Mutations in a nanobody designed against a PhoU domain-containing protein

The target was a PhoU domain-containing protein from Bacillaceae: MQGEEKLIKALYLCGEDCSSTAIEAFAAANAGEIELAHKKLKEADDSYNCGRAIQLSIIKDTDGKGYREKVLAENYLLLAMNMNNMVREYVRSL

The starting nanobody, numbered sequentially rather than by an antibody scheme, was: EVQLVESGGGVVQPGGSLRLSCVASRIISKLMVMAWYRQTPGNQRDWLATITLLGSTAYADSVKGRFTVSRDNAKNTVYLQMNSLRPEDTALYYCRDEINGYWGQGTLVTVSS

Backbone model:
Amino acid sequence: MQGEEKLIKALYLCGEDCSSTAIEAFAAANAGEIELAHKKLKEADDSYNCGRAIQLSIIKDTDGKGYREKVLAENYLLLAMNMNNMVREYVRSL
Amino acid sequence: EVQLVESGGGVVQPGGSLRLSCVASRIISKLMVMAWYRQTPGNQRDWLATITLLGSTAYADSVKGRFTVSRDNAKNTVYLQMNSLRPEDTALYYCRDEINGYWGQGTLVTVSS
């Protein structure tokens, strides 16, 4: 119940929250809802920060399947934040 | 200092429903990721469900479809709705702040006729 597997799942959920919320921010900006777009970008940032905090609490495993799953989840989180940053720059260009 | 307080436990018949609440003693930052666990005597705490800040959820197979976790950020509260309860669901139920590692003191659920 305190296994790193559960924390790795939470890390994935935080990354998914970040990227899907960034997409919602993009859609809001395209609909002219600029204040909503900014709110969504902030929520995506918060989701990234939640994932970051979980990432820091995970003890590094030895080489193995658990290690690969952790690295994949960490990369997913980073890609989600890059997407959020791209959407932020788009919104600023409006 | 953050304190987590579970409530809503009690005695319920098989097939019944119960709603647990977990209240934090003060508003926790937007970085909160919360989870529910349960424990029977002599066993490890079993993970049941996780809910993220924005409301995304994951469930253990043993409770999927019967238990639902939700949150009310204005009340700084997380809920566990338990339906179709079985005698094997009898346990001490805990909430946990997965970010900061805080545990509540637990609330007892007993499923018996």

All structures and outcomes here were predicted rather than measured, and real binding may differ.

The first mutant was V33N+T50I+T57W. Val33 in the nanobody's CDR1 rested against target Cys50 and Ile54, while Thr50 and Thr57 in CDR2 only grazed target Ala10 and Leu13, respectively. The mutant ranked far below the starting design and could not be placed reliably on the target. A polar amide may have suited the hydrophobic surroundings of position 33 poorly, but the three mutations were not tested separately.

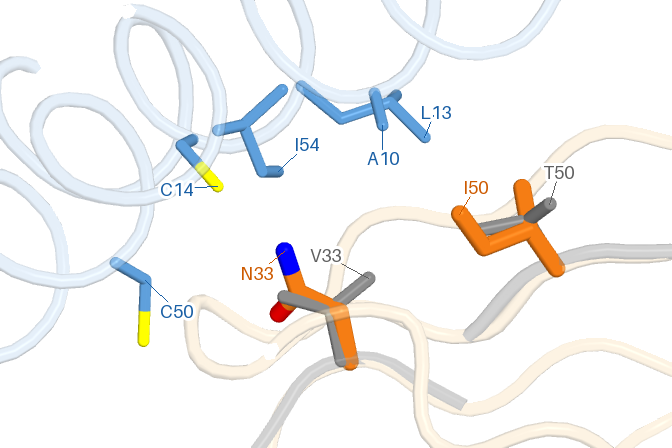
V33N+T50I laid onto the starting pose, with old side chains in gray, new ones in orange and target Ala10, Leu13, Cys14, Cys50 and Ile54 in blue. In every panel, a dashed line is a polar contact in that particular model; the text follows the consensus of the predictions, so the two can differ.

T52V+I99L changed CDR2 Thr52, which touched target Leu13 and hydrogen-bonded to Asp17, and CDR3 Ile99, which lay against target Ala53 and Ile54. The modelled interaction got much stronger, and this mutant became the current lead. Val52 gave up the hydrogen bond but nestled among target Ala10, Leu13 and Cys14, and nearby Leu54 gained a contact with target Ser47. Leu99 kept the same partners as the isoleucine. Exchanging a hydroxyl for a methyl at position 52 probably suited that nonpolar patch, although a better fit at 99 could also have contributed.

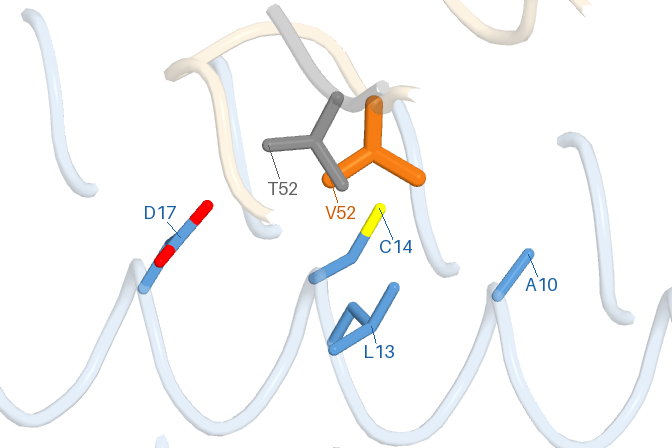
T52V beside target Ala10, Leu13, Cys14 and Asp17.

V52P+L54P replaced that valine, seated on target Ala10, Leu13 and Cys14, and CDR2 Leu54, which contacted target Asp17, Glu43 and Ser47. The result was a far poorer predicted binder. No dependable pose emerged, perhaps because two prolines restricted the backbone and distorted the loop.

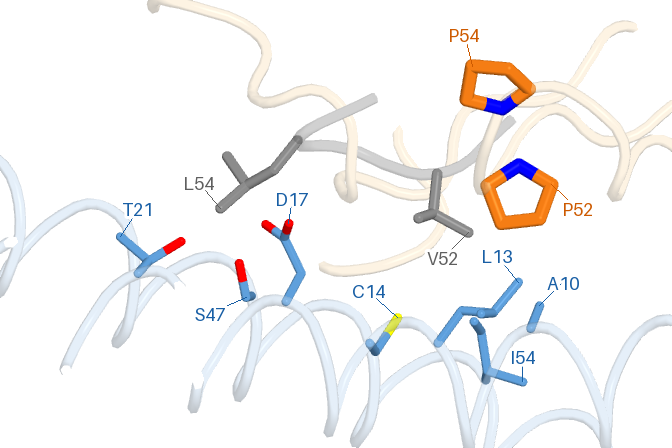
V52P+L54P with target residues including Ala10, Leu13, Cys14, Asp17 and Ser47.

A58N lengthened a CDR2 side chain that had only brushed target Leu13. It ranked higher and was carried into the current lead. Asn58 leaned against target Lys9, suggesting that a longer side chain could make better use of the helix opposite.

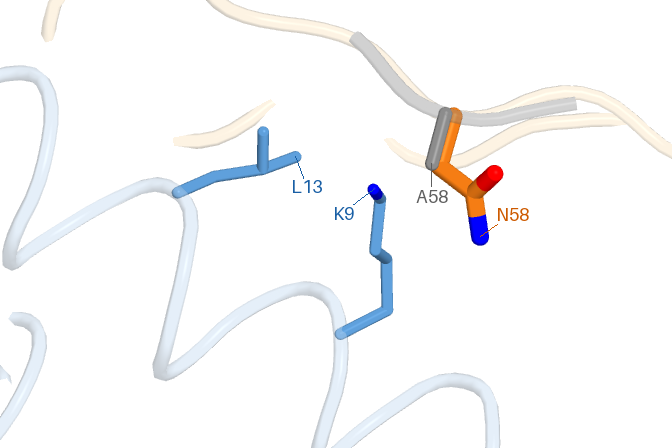
A58N beside target Lys9 and Leu13.

L53F+L54R altered neighbouring CDR2 leucines, Leu53 lying on target Asp46 and Cys50, and Leu54 on target Asp17, Glu43 and Ser47. The pair was expected to reduce affinity greatly. Phe53 kept the same partners, while Arg54 formed a salt bridge with target Glu43 but left Asp17. The nanobody's Lys30 also no longer sat near the like charge of target Lys42. These electrostatic changes looked favorable, so the cost may have lain in how the larger side chains fitted.

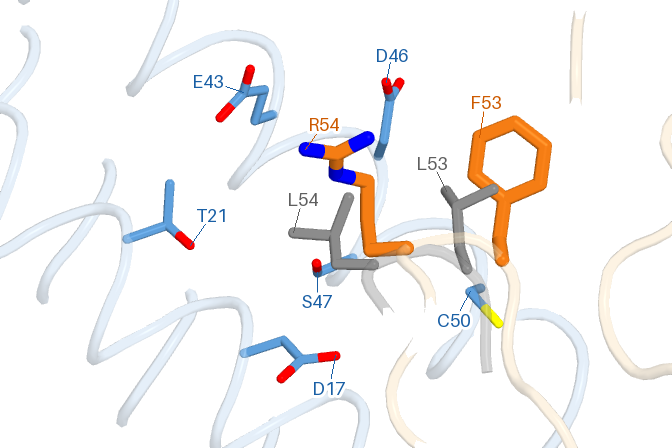
L53F+L54R among target Asp17, Glu43, Asp46, Ser47 and Cys50.

L53N+L54A+L99M changed the same two leucines along with Leu99, which contacted target Ala53 and Ile54. This mutant ranked far lower than the current lead. Met99 additionally reached target Ser57, but Asn53 retained only target Cys50 and Ala54 only target Asp17. Nanobody Lys30 lost its salt bridge to target Asp46, as well as its proximity to Lys42. Thinner packing by CDR2 plausibly outweighed anything gained in CDR3.

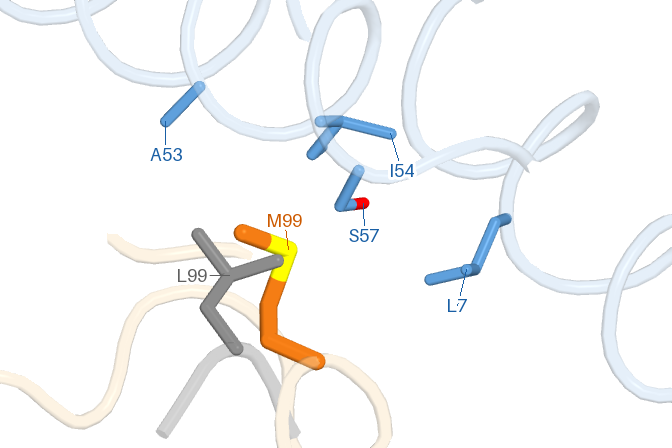
L99M with target Leu7, Ala53, Ile54 and Ser57.

In M32L+V52F+L99W, the residues replaced were CDR1 Met32 on target Cys50, Val52 on target Ala10, Leu13 and Cys14, and Leu99 on target Ala53 and Ile54. Predicted binding was much poorer, and the complex had no convincing arrangement. The aromatic rings may have been too large for sites where valine and leucine already met the helices.

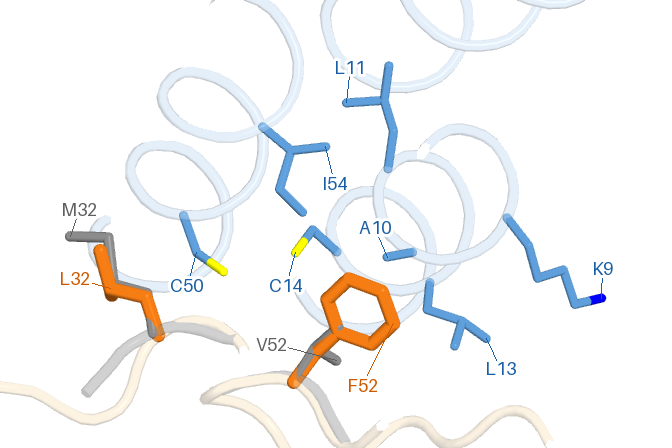
M32L+V52F laid onto the current lead's pose, near target Ala10, Leu13, Cys14 and Cys50.

M32P+N58A put proline in place of the methionine touching target Cys50 and returned Asn58, which touched target Lys9, to alanine. The modelled interaction got weaker. Both contacts survived, and Val33 even gained one with target Ala10, so the contacts did not explain the decline. It was, however, consistent with the earlier preference for asparagine over alanine at 58.

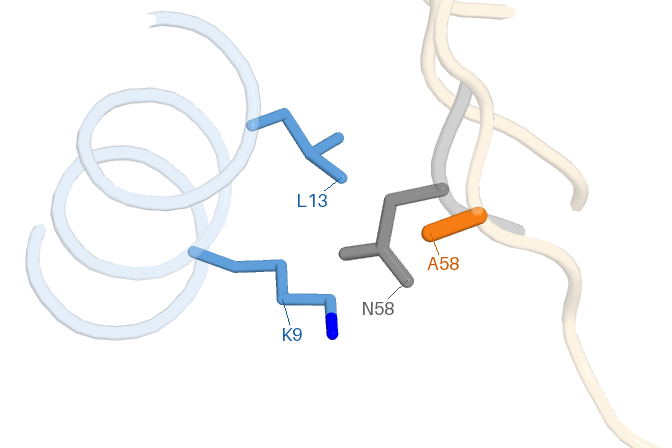
N58A beside target Lys9 and Leu13.

V33M extended a CDR1 residue that, in the current lead, lay against target Ile54. Expected affinity was essentially unchanged, and valine was retained. Met33 reached target Leu7 and Ala10 as well as Ile54. There seemed to be room for it, but the cost of ordering a flexible side chain may have offset the added packing.

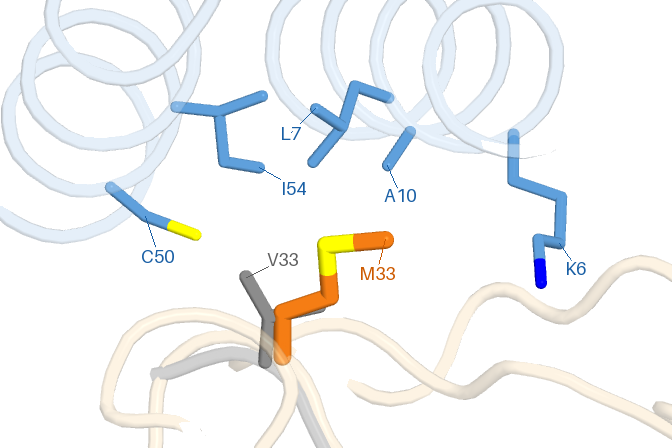
V33M with target Lys6, Leu7, Ala10, Cys50 and Ile54.

M32L+L54R replaced Met32, against target Cys50, and Leu54, against target Asp17, Glu43 and Ser47. It was a much poorer predicted binder. Leu32 still met target Cys50, although Leu99 lost target Ala53. Arg54 made a salt bridge to target Glu43 and a hydrogen bond to Thr21, but left Ser47 and approached the positive Lys40. Repulsion and lost packing may have cost more than the polar bonds returned.

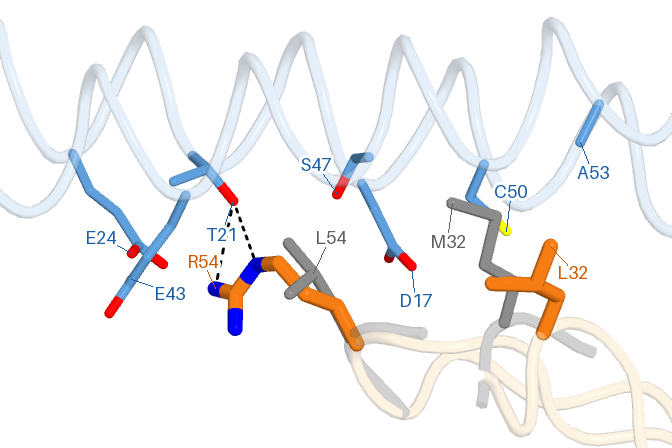
M32L+L54R with target residues including Asp17, Thr21, Glu43, Ser47 and Cys50.

K30R+L54V+L99F involved all three loops. CDR1 Lys30 formed a salt bridge with target Asp46 while lying near Lys42, Leu54 contacted target Asp17, Glu43 and Ser47, and Leu99 covered target Ala53 and Ile54. The ranking fell sharply, and the pose was too uncertain to interpret. Shorter reach at 54 or extra bulk at 99 could have been responsible.

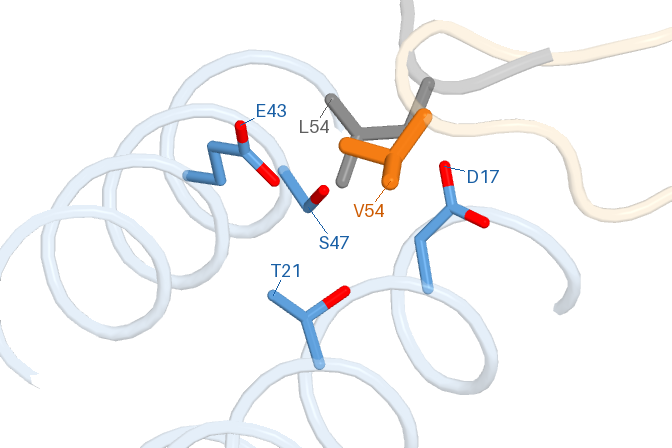
L54V near target Asp17, Thr21, Glu43 and Ser47.

K30R+L54R substituted arginine for both the lysine paired with target Asp46 and the leucine between target Asp17, Glu43 and Ser47. A large loss of affinity was predicted. Arg30 preserved the salt bridge, and Arg54 added one to target Glu43 while losing Ser47. All three mutants containing Arg54 had thus fallen far behind, which implicated that mutation without isolating it.

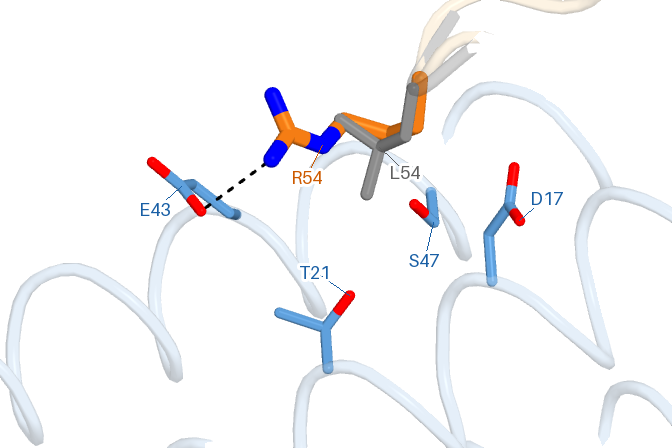
L54R near target Asp17, Thr21, Glu43 and Ser47.

L54K changed only the leucine lying against target Asp17, Glu43 and Ser47. It ranked lower than the current lead. Lys54 still touched target Asp17 and formed a salt bridge with Glu43, but lost Ser47 and came close to Lys40. Despite its acidic residues, this site apparently rewarded leucine's packing more than an ion pair, which carries a cost for removing water from both charges.

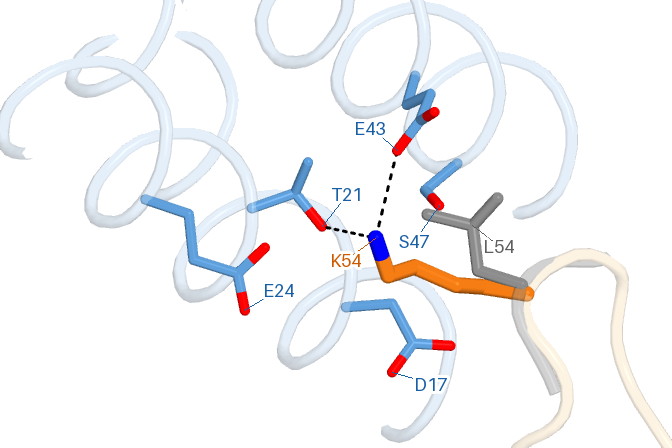
L54K with target Asp17, Thr21, Glu24, Glu43 and Ser47.

M32F+L53F+N58L replaced Met32 on target Cys50, Leu53 on target Asp46 and Cys50, and Asn58 on target Lys9. The combination was expected to enhance affinity, and all three mutations entered the current lead. Phe32 spread across target Asn49, Cys50 and Ala53, and Phe53 kept the leucine's partners. Leu58 reached target Lys6, Lys9, Ala10 and Leu13, while Val52 lost touch with that leucine. Broader nonpolar coverage at 32 and 58, possibly including the hydrocarbon stems of the target lysines, was a likely explanation, though no single mutation could be credited. The presence of Phe53 here also suggested that arginine had been the main liability in L53F+L54R.

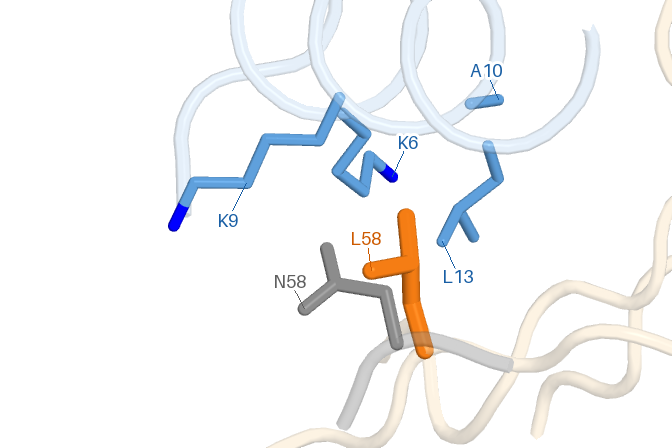
N58L beside target Lys6, Lys9, Ala10 and Leu13.

K30Y+S56L+L58M changed Lys30, the partner of target Asp46, and Leu58, lying along target Lys6, Lys9, Ala10 and Leu13. It also changed CDR2 Ser56, which touched target Leu13 and hydrogen-bonded to Asp17. The modelled interaction became far weaker, with no trustworthy pose. Removing the side chains behind both a salt bridge and a hydrogen bond may have deprived the nanobody of its polar anchors.

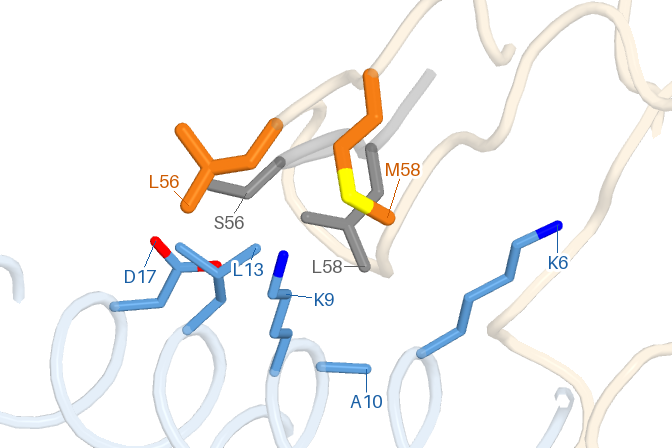
S56L+L58M with target Lys6, Lys9, Ala10, Leu13 and Asp17.

V33F+V52Y+L58I replaced Val33 against target Ile54, Val52 against target Ala10 and Cys14, and Leu58 on the target helix from Lys6 to Leu13. This mutant ranked far lower, and its position on the target remained unresolved. Crowding was a reasonable guess, since large rings had replaced two compact valines within the interface.

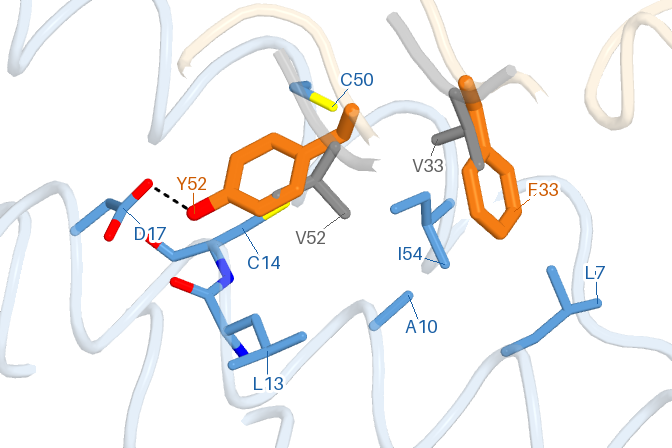
V33F+V52Y with target residues including Ala10, Cys14, Cys50 and Ile54.

F32E+L58A+L99I altered Phe32, which covered target Asn49, Cys50 and Ala53, Leu58, on the helix around target Lys9, and Leu99, on target Ala53 and Ile54. Affinity was expected to drop steeply. There was no reliable complex to inspect, but a charge at 32 and a mere methyl at 58 would presumably have sacrificed much of the hydrophobic packing.

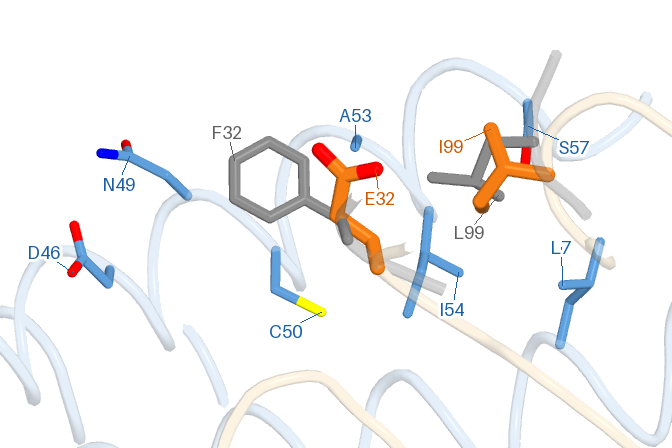
F32E+L99I near target Asp46, Asn49, Cys50, Ala53 and Ile54.

S56H+T57Y replaced Ser56, which touched target Leu13 and hydrogen-bonded to Asp17, and Thr57, which scarcely reached target Leu13. It proved a far poorer predicted binder. His56 touched both of the serine's partners without making the hydrogen bond, and Tyr57 found no consistent contact. Val52 lost target Cys14, Leu54 lost target Glu43, and Lys30 was no longer near target Lys42. The larger residues may have nudged CDR2 out of its seat.

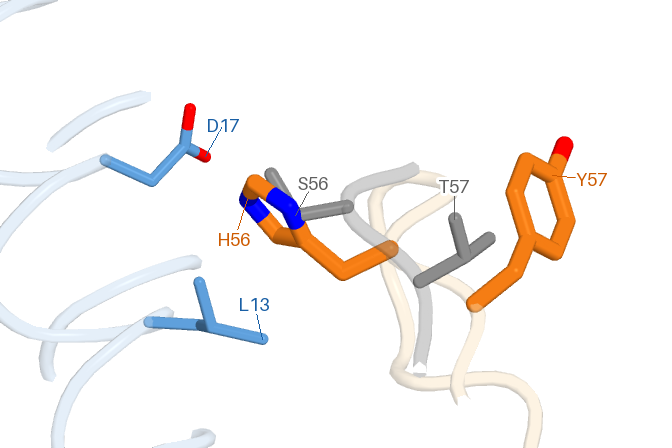
S56H+T57Y beside target Leu13 and Asp17.

The best design overall carried M32F+T52V+L53F+A58L+I99L. It ranked far above the starting nanobody and had a confidently predicted interface. Its sequence was: EVQLVESGGGVVQPGGSLRLSCVASRIISKLFVMAWYRQTPGNQRDWLATIVFLGSTLYADSVKGRFTVSRDNAKNTVYLQMNSLRPEDTALYYCRDELNGYWGQGTLVTVSS

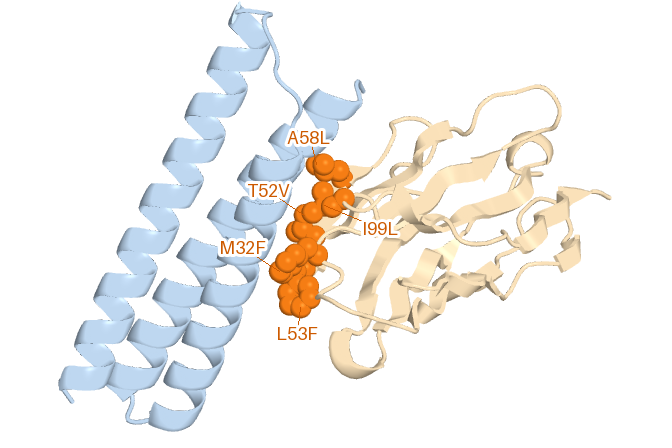
The whole final complex, with the target in pale blue, the nanobody in pale orange and side chains that differ from the start as orange spheres.

Taken together, the predictions favored a binder that laid well-fitted hydrophobic side chains across the target's helices. On one side, compact Val52 met target Ala10 and Cys14, Leu58 covered target Lys6, Lys9, Ala10 and Leu13, and framework Trp47, never varied, rested on target Met1 and Lys6. On the other, aromatic Phe32 and Phe53 and aliphatic Val33 and Leu99 covered the target surface from Asp46 to Ile54, with methionine also tolerated at 33. Between these patches, leucine was preferred at binder position 54 despite its acidic neighbours. The favored design also kept a small hydrogen-bonding residue, Ser56, for target Asp17, and positively charged Lys30 for target Asp46.

The predictions argued most consistently against a positive charge at binder position 54, even when it made a salt bridge. They also disfavored aromatic rings at 52 and 99, larger residues at 56, shorter ones at 54 and 58, and prolines in the contacting loops, although most of those warnings came from mutants with several changes at once.